Researcher: A tryptophan beside a histidine stands out at this site on a nitroreductase family deazaflavin-dependent oxidoreductase from a Chloroflexota bacterium.

The target: MTGKNIPRKIPGFAKALMRFQAFLLRRNWMGALGEELMVITVTGQKTGRTYSTPVGYLRDGNTIVALSTHGGSHWYHNALAAGQAKLEIKGQAVNARAEAITDEAERRRIFELYKRERAKNFARLFGVPVDAPAEALEQALALRVFVRFTPQGE

The starting 67-residue minibinder: DDEEEEFDKDQVITYLIQTDQMKDELSDLIKESKSSGKGSSKEINFLRILLYLNLLAQKLLKALLQQ

This is the structural model for those sequences.
Amino acid sequence: MTGKNIPRKIPGFAKALMRFQAFLLRRNWMGALGEELMVITVTGQKTGRTYSTPVGYLRDGNTIVALSTHGGSHWYHNALAAGQAKLEIKGQAVNARAEAITDEAERRRIFELYKRERAKNFARLFGVPVDAPAEALEQALALRVFVRFTPQGE
Amino acid sequence: DDEEEEFDKDQVITYLIQTDQMKDELSDLIKESKSSGKGSSKEINFLRILLYLNLLAQKLLKALLQQ
């Protein structure tokens, strides 16, 4: 029994509170929050079952960019494996093609876009403050992967 | 890969952003209710309870990222 270890999971009450907040987000009740968070729905590769999770996003022209940590979480890999995902942004659902952003110049441009457009949340997204030394910023960028979602329908 | 871990760093980071925004919104609602005189003390106390639960959730989420 290892019941005294730091929990490896999100506490149940926190999940319930986050689900309540996500309900409000889907109803667009929290306007400013909807500008930075979306709900992504992807299909699991092993089970074929769909699941949904809140994910941070950034608009880049007519596309939507999202990031994931340390080579990518399950939602990132499942979206790329399917080549698409459903996005719910401010109460509007769209299906979108998913492509990894692997070009280094484009990754750097997106990183600079985050510095400008997500300054308030940059430290939470990248693990270092936006004004960190250059070496720390480079390491933080290296630990992130990005996906571009292009809405389908035109 | 289809099985959700109970802990996902992306999910924790997203929830932390959520809790930051909810803190701001609840604080603004409490301030508005007090300054306008329109909020009952029961309604204001309910908003304060939500704010405390949100801050507690944030503290636990930060602890998950510290490991």

Modeller: Every structure and binding outcome here is a computational prediction, not a measurement. Mutations are always in the binder; abbreviated residues are the target's unless marked otherwise.

Researcher: The start has no reliable pose, so its contacts are unknown. True or false: glutamate 5 to valine in the strand, with glutamine 18 to leucine in the first helix, boosts affinity.

Modeller: True, predicted affinity rises, making this the parent sequence. The leucine packs against Gln21, Leu37 and Pro54, plausibly burying nonpolar surface, while the valine finds no steady partner.

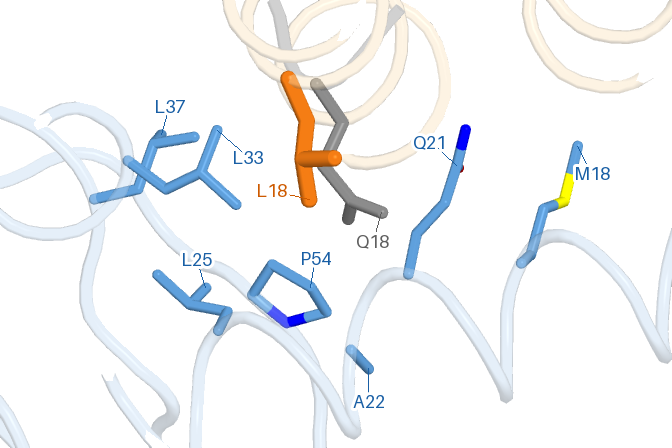
Glutamine 18 to leucine near Gln21, Leu37 and Pro54, with the old side chain gray, the new orange and target residues blue. Each close-up shows one of several predicted models, with close polar atoms joined by dashes; some don't hold up in repeat predictions, and the text doesn't count them.

Researcher: Does aspartate 10 to glutamine, with glutamine 67 to glutamate, give a stronger partner? The first-helix aspartate hydrogen-bonds to Ser68, Thr69 and Ser73; the terminal glutamine grazes Arg8.

Modeller: No, a weaker one is predicted, with no dependable pose. That hydroxyl-rich pocket may prefer a short carboxylate.

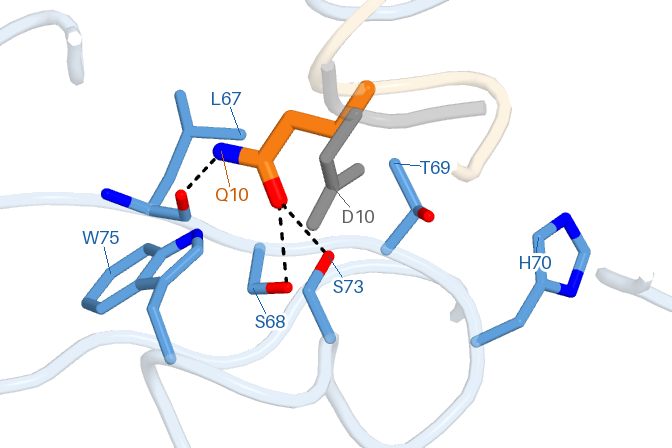
Aspartate 10 to glutamine near Ser68, Thr69 and Ser73.

Researcher: Where does isoleucine 13 to phenylalanine, with leucine 53 to phenylalanine, land? The isoleucine rests against Arg124; the second-helix leucine brushes Leu17.

Modeller: Below the parent sequence in predicted binding. Its placement is uncertain; the rings may be too bulky.

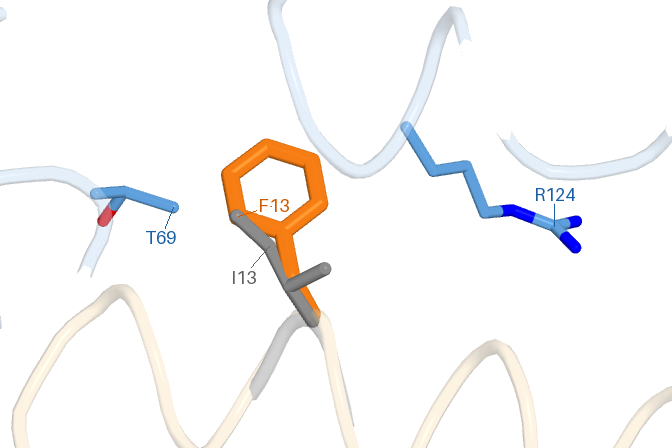
Isoleucine 13 to phenylalanine, overlaid on the earlier pose, near Thr69 and Arg124.

Researcher: Take aspartate 10 to glutamine again, in the Ser68 pocket, now with glutamine 67 to arginine, beside Arg8. Is binding retained, exceeded or reduced?

Modeller: Predicted binding falls short, again without a settled pose. Either charge at 67 accompanies a loss, casting suspicion on the shared aspartate replacement.

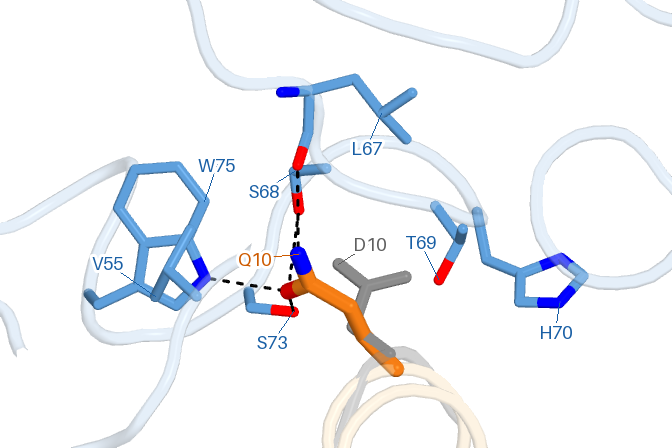
Aspartate 10 to glutamine near Ser68, Ser73 and Trp75.

Researcher: True or false: glutamate 25 to arginine, with leucine 61 to asparagine, raises affinity. The glutamate meets Met30 and Ala32, the leucine Met18.

Modeller: False; computed affinity drops and the pose becomes unreliable. Reversing a charge or putting a polar amide against methionine could be responsible.

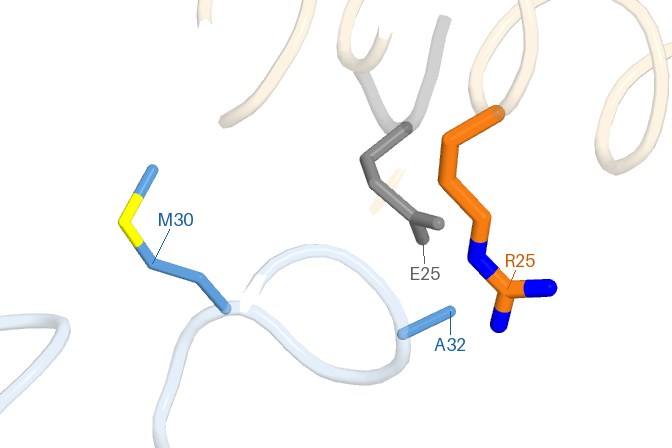
Glutamate 25 to arginine near Met30 and Ala32.

Researcher: Could lysine 9 to arginine, with threonine 14 to serine, make a stronger partner? The lysine skims Lys4, Ile6, Thr69 and His70; the threonine contacts Pro54 and Val55.

Modeller: No, a roughly equivalent one is predicted, so the parent sequence stays. Arginine remains peripheral. Serine loses Val55 but hydrogen-bonds to Pro54's backbone, perhaps an even trade.

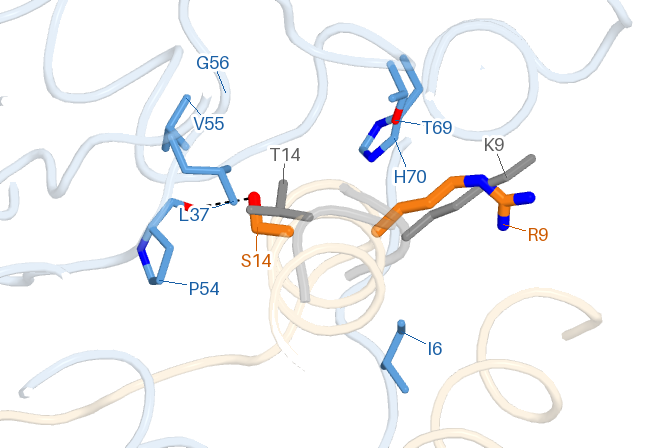
Threonine 14 to serine and lysine 9 to arginine near Pro54, Val55 and His70.

Researcher: Where does glutamate 4 to threonine, with glutamine 21 to lysine, rank? The glutamate grazes Lys15; the glutamine lies against Leu33.

Modeller: Higher in the predictions, so both mutations carry forward. Lysine keeps Leu33 and adds a salt bridge to Glu36, suggesting it suits this greasy, acidic patch. Threonine has no consistent contact.

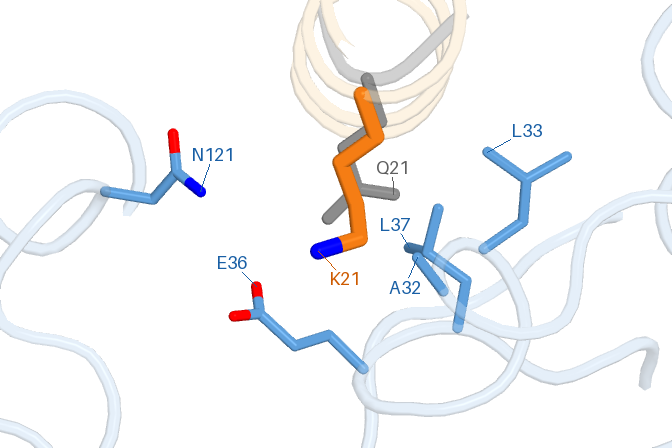
Glutamine 21 to lysine near Leu33 and Glu36.

Researcher: Does lysine 9 to tyrosine, with aspartate 10 to tryptophan, retain binding? The lysine brushes His70; the aspartate hydrogen-bonds to Ser68 and Ser73.

Modeller: Modelled binding falls short. Tyrosine reaches Met1, and tryptophan covers Leu67, Ser68, Thr69, Leu125 and Arg144. Extra packing apparently cannot replace those hydrogen bonds.

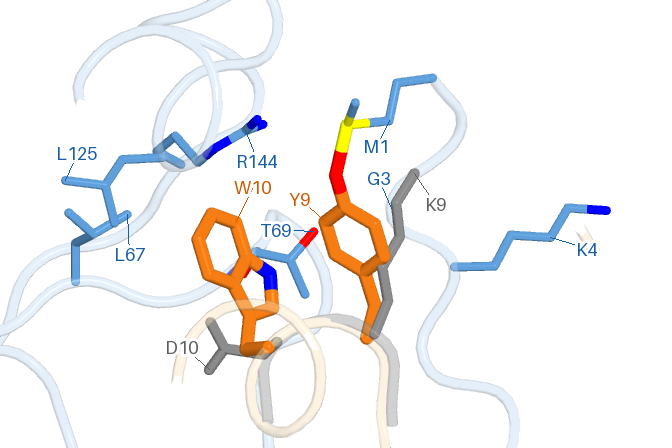
Aspartate 10 to tryptophan and lysine 9 to tyrosine near Met1, Leu67 and Leu125.

Researcher: True or false: lysine 9 to aspartate, with tyrosine 15 to leucine, improves affinity. The lysine still skims His70; the tyrosine contacts Met18 and Pro54.

Modeller: True, expected affinity goes up, giving a new parent sequence. In a shifted pose, aspartate pairs with Arg8 and hydrogen-bonds to His70, while leucine meets Ala14, Leu17 and Met18. Charge matching and nonpolar fit may both contribute.

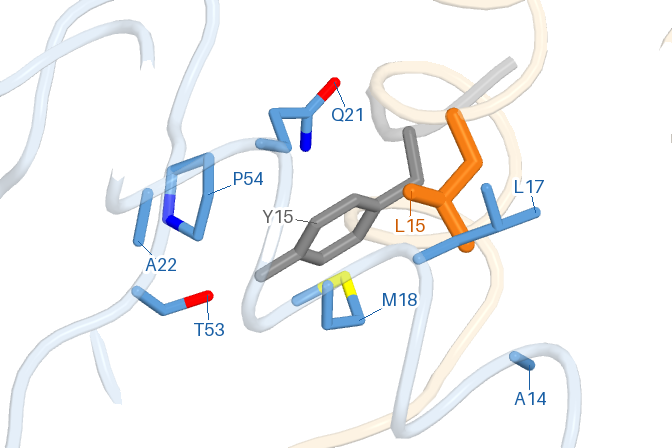
Tyrosine 15 to leucine near Ala14, Leu17 and Met18.

Researcher: Would valine 5 to tryptophan, with glutamine 66 to tyrosine, give a stronger partner? The valine just reaches Ile10 and Lys15; the glutamine leans on Arg8.

Modeller: Yes, a stronger one is predicted, and both are kept. The binder shifts, lodging tryptophan among Arg19, Ala22, Arg26, Val39, Ser52, Thr53 and Pro54, while binder Glu3 gains Arg26 and Ser52. The broad ring probably anchors the strand. Tyrosine has no lasting contact.

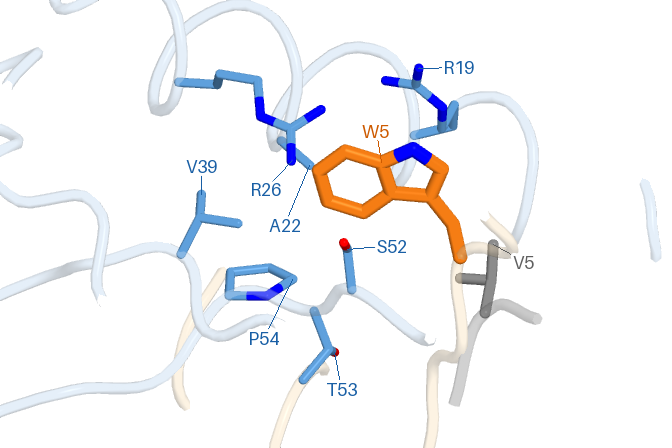
Valine 5 to tryptophan near Arg19, Arg26 and Pro54, with the old binder overlaid on the new pose.

Researcher: Where does glutamate 6 to aspartate, with glutamate 25 to methionine, land? Position 6 touches Tyr51 and bonds through its backbone to Ser52 and Thr53; position 25 meets Met30 and Ala32.

Modeller: Below the parent sequence, as modelled. Aspartate moves to His74, methionine finds no steady partner, and binder Thr4 loses its backbone bond to Thr50. Disturbed strand pairing may be the cost.

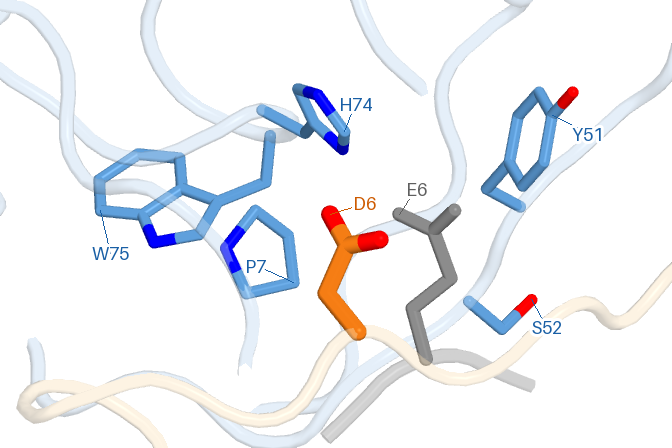
Glutamate 6 to aspartate near Tyr51 and His74.

Researcher: Does phenylalanine 7 to valine, with threonine 14 to methionine, match, exceed or trail the parent sequence? The loop phenylalanine contacts Met18, Arg19, Ala22 and Pro54; the threonine, Pro54 and Val55.

Modeller: It trails in predicted binding. Valine meets Ile10, Lys15 and Met18; methionine reaches Gln21, Leu37, Val55 and Gly56. Binder Trp5 loses Arg26 and Val39, suggesting a loosened anchor.

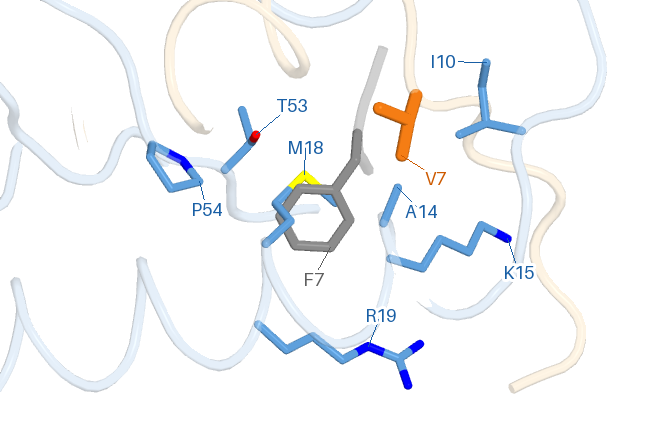
Phenylalanine 7 to valine near Ile10, Lys15 and Met18.

Researcher: True or false: aspartate 2 to tryptophan, with lysine 62 to glutamine, boosts affinity. The aspartate salt-bridges Arg49 and pairs backbones with Thr50; the lysine sits near the similarly charged Arg124.

Modeller: False; predicted affinity falls sharply. The pose shifts, tryptophan meets His74, glutamine has no stable contact, and binder Glu3 loses Arg26 and Ser52. Dislodging the strand probably outweighs any relief from repulsion.

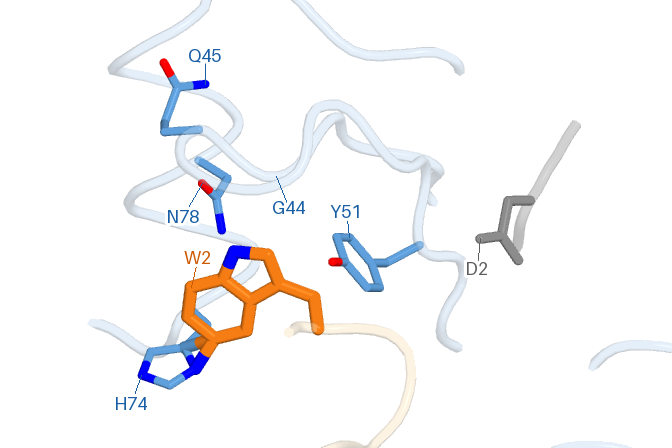
Aspartate 2 to tryptophan near Tyr51 and His74, with the old binder overlaid on the new pose.

Researcher: Does aspartate 8 to glutamate, with threonine 14 to methionine, make a stronger partner? The loop aspartate hydrogen-bonds to Ser73; the threonine sits against Pro54 and Val55.

Modeller: No, a far weaker one is expected. Glutamate bonds to Ser73 and His74, methionine keeps only Val55, and binder Glu3 again loses its partners. The longer side chains may push the binder out of register.

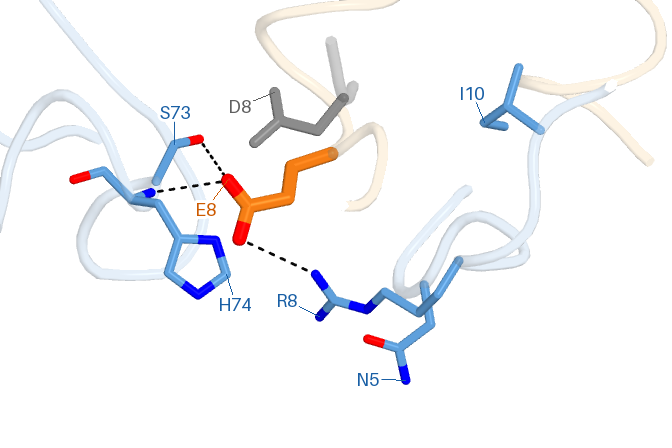
Aspartate 8 to glutamate near Ser73 and His74.

Researcher: Where does tryptophan 5 to valine, with aspartate 8 to glutamate, rank? The ring occupies the pocket between Arg26 and Pro54; the aspartate holds Ser73.

Modeller: Far lower in predicted binding. Valine pairs backbones with Ile10, while glutamate adds Asn5, Pro7 and His74. The strand relocates, plausibly through both a lost anchor and a longer acid.

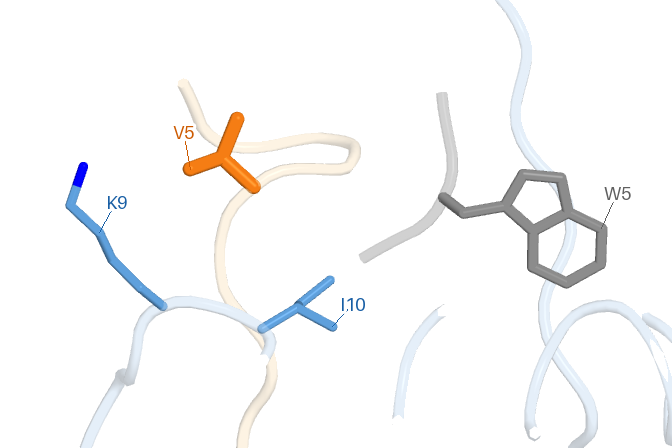
Tryptophan 5 to valine near Lys9 and Ile10, with the old binder overlaid on the new pose.

Researcher: Does tryptophan 5 to valine, with phenylalanine 7 to valine, retain binding? Both rings touch Arg19, Ala22 and Pro54.

Modeller: Computed binding falls far short, with no trustworthy pose. Two valines probably cannot fill the space the rings leave.

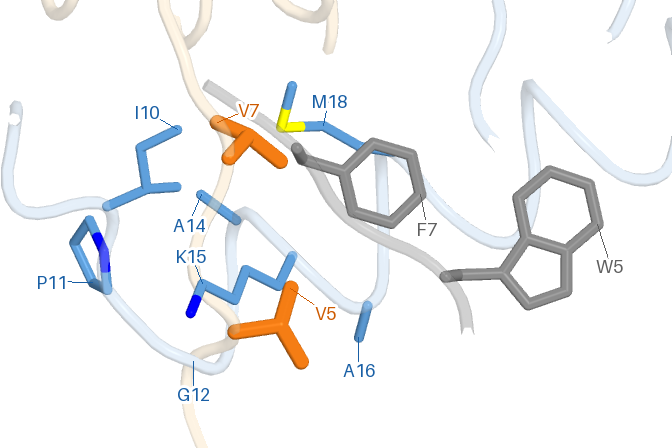
Tryptophan 5 to valine and phenylalanine 7 to valine, overlaid on the earlier pose, near Ile10, Lys15 and Met18.

Researcher: True or false: aspartate 8 to serine, with aspartate 10 to glutamine, raises affinity. Both hydrogen-bond to Ser73, and position 10 also to Ser68, Thr69 and Trp75.

Modeller: False; modelled affinity declines. Serine loses steady contact. Glutamine keeps Ser73 and Trp75 but trades Ser68 and Thr69 for Leu67's backbone. As in earlier rounds, this pocket seems to prefer aspartate.

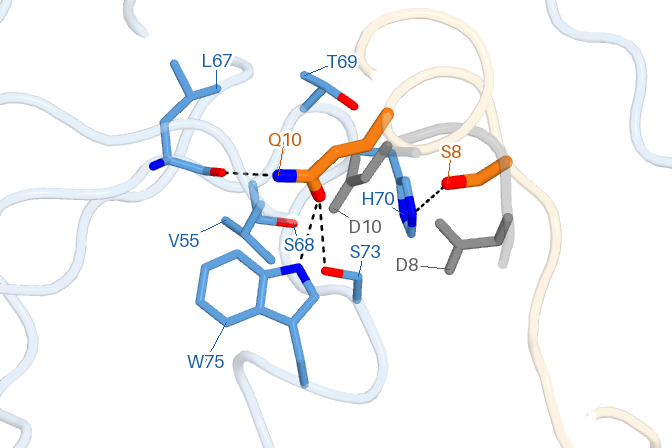
Aspartate 10 to glutamine and aspartate 8 to serine near Leu67, Ser73 and Trp75.

Researcher: Could alanine 57 to methionine, with leucine 64 to serine, give a stronger partner? In the second helix, the alanine touches Leu17 and the leucine's backbone bonds to Arg8.

Modeller: No, a much weaker one is predicted. Methionine contacts Leu17 and Met18, serine grazes Asn5, Pro7 and Ile10, and binder Asp10 loses Trp75. These changes do not readily explain so large a drop.

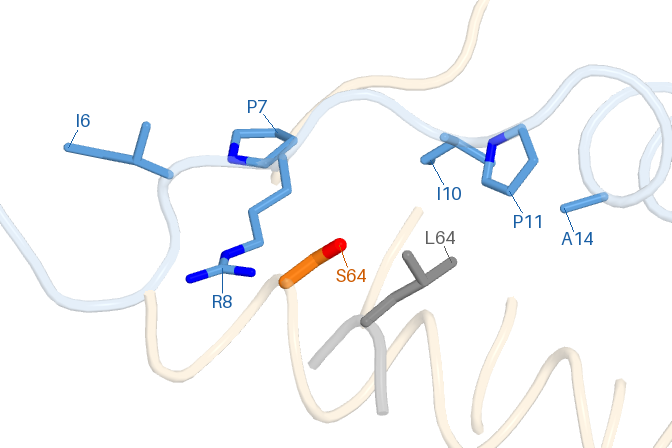
Leucine 64 to serine near Pro7, Arg8 and Ile10.

Researcher: Where does tryptophan 5 to tyrosine, with leucine 16 to arginine, land? The tryptophan fills its pocket by Arg26; the leucine rests on Arg124.

Modeller: Far below the parent sequence, by prediction. Tyrosine moves to Tyr51 and His74, and arginine lies against Arg124. A vacated pocket and charge repulsion may both hurt.

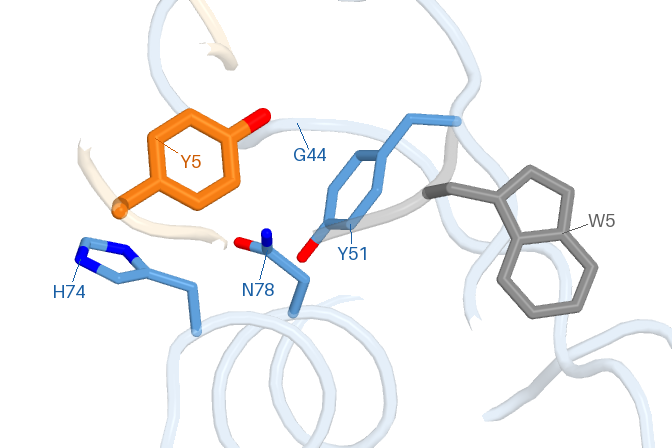
Tryptophan 5 to tyrosine near Tyr51 and His74, with the old binder overlaid on the new pose.

Researcher: Which design is best overall?

Modeller: The one from round ten, with a confident interface and far better predicted binding than the start. It carries binder Thr4, Trp5, Asp9, Leu15, Leu18, Lys21 and Tyr66.

Its sequence: DDETWEFDDDQVITLLILTDKMKDELSDLIKESKSSGKGSSKEINFLRILLYLNLLAQKLLKALLYQ

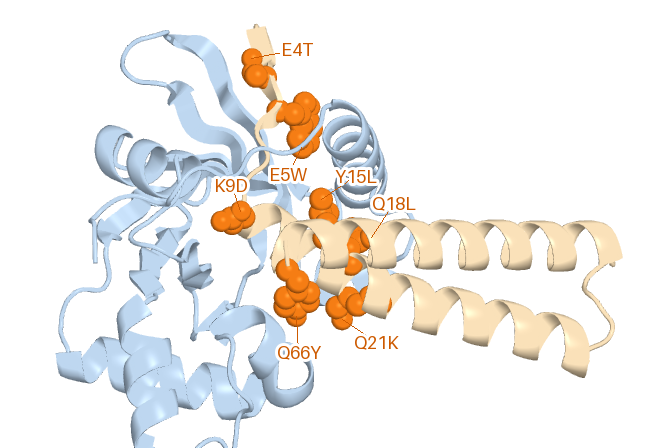
The final complex, with the target pale blue, the binder pale orange and side chains that differ from the start as orange spheres.

Researcher: What does this target want from a binder?

Modeller: The predictions favor a strand paired with Thr50 and Ser52, with acids at binder positions 2 and 3 facing Arg49 and Arg26, and tryptophan at 5 and phenylalanine at 7 filling the space around Ala22 and Pro54. They favor aspartates at 8, 9 and 10, for Ser73, Arg8 and the Ser68 pocket respectively. Further along, they prefer a small residue at 14, leucines at 15 and 18 against nonpolar surface, and lysine at 21 beside Glu35 and Glu36.

They disfavor shrinking the rings at 5 and 7, lengthening side chains at 8, 10 or 14, making the leucines at 61 and 64 polar, and adding positive charge beside Arg124. Because mutations come in pairs, each single-position preference remains an inference.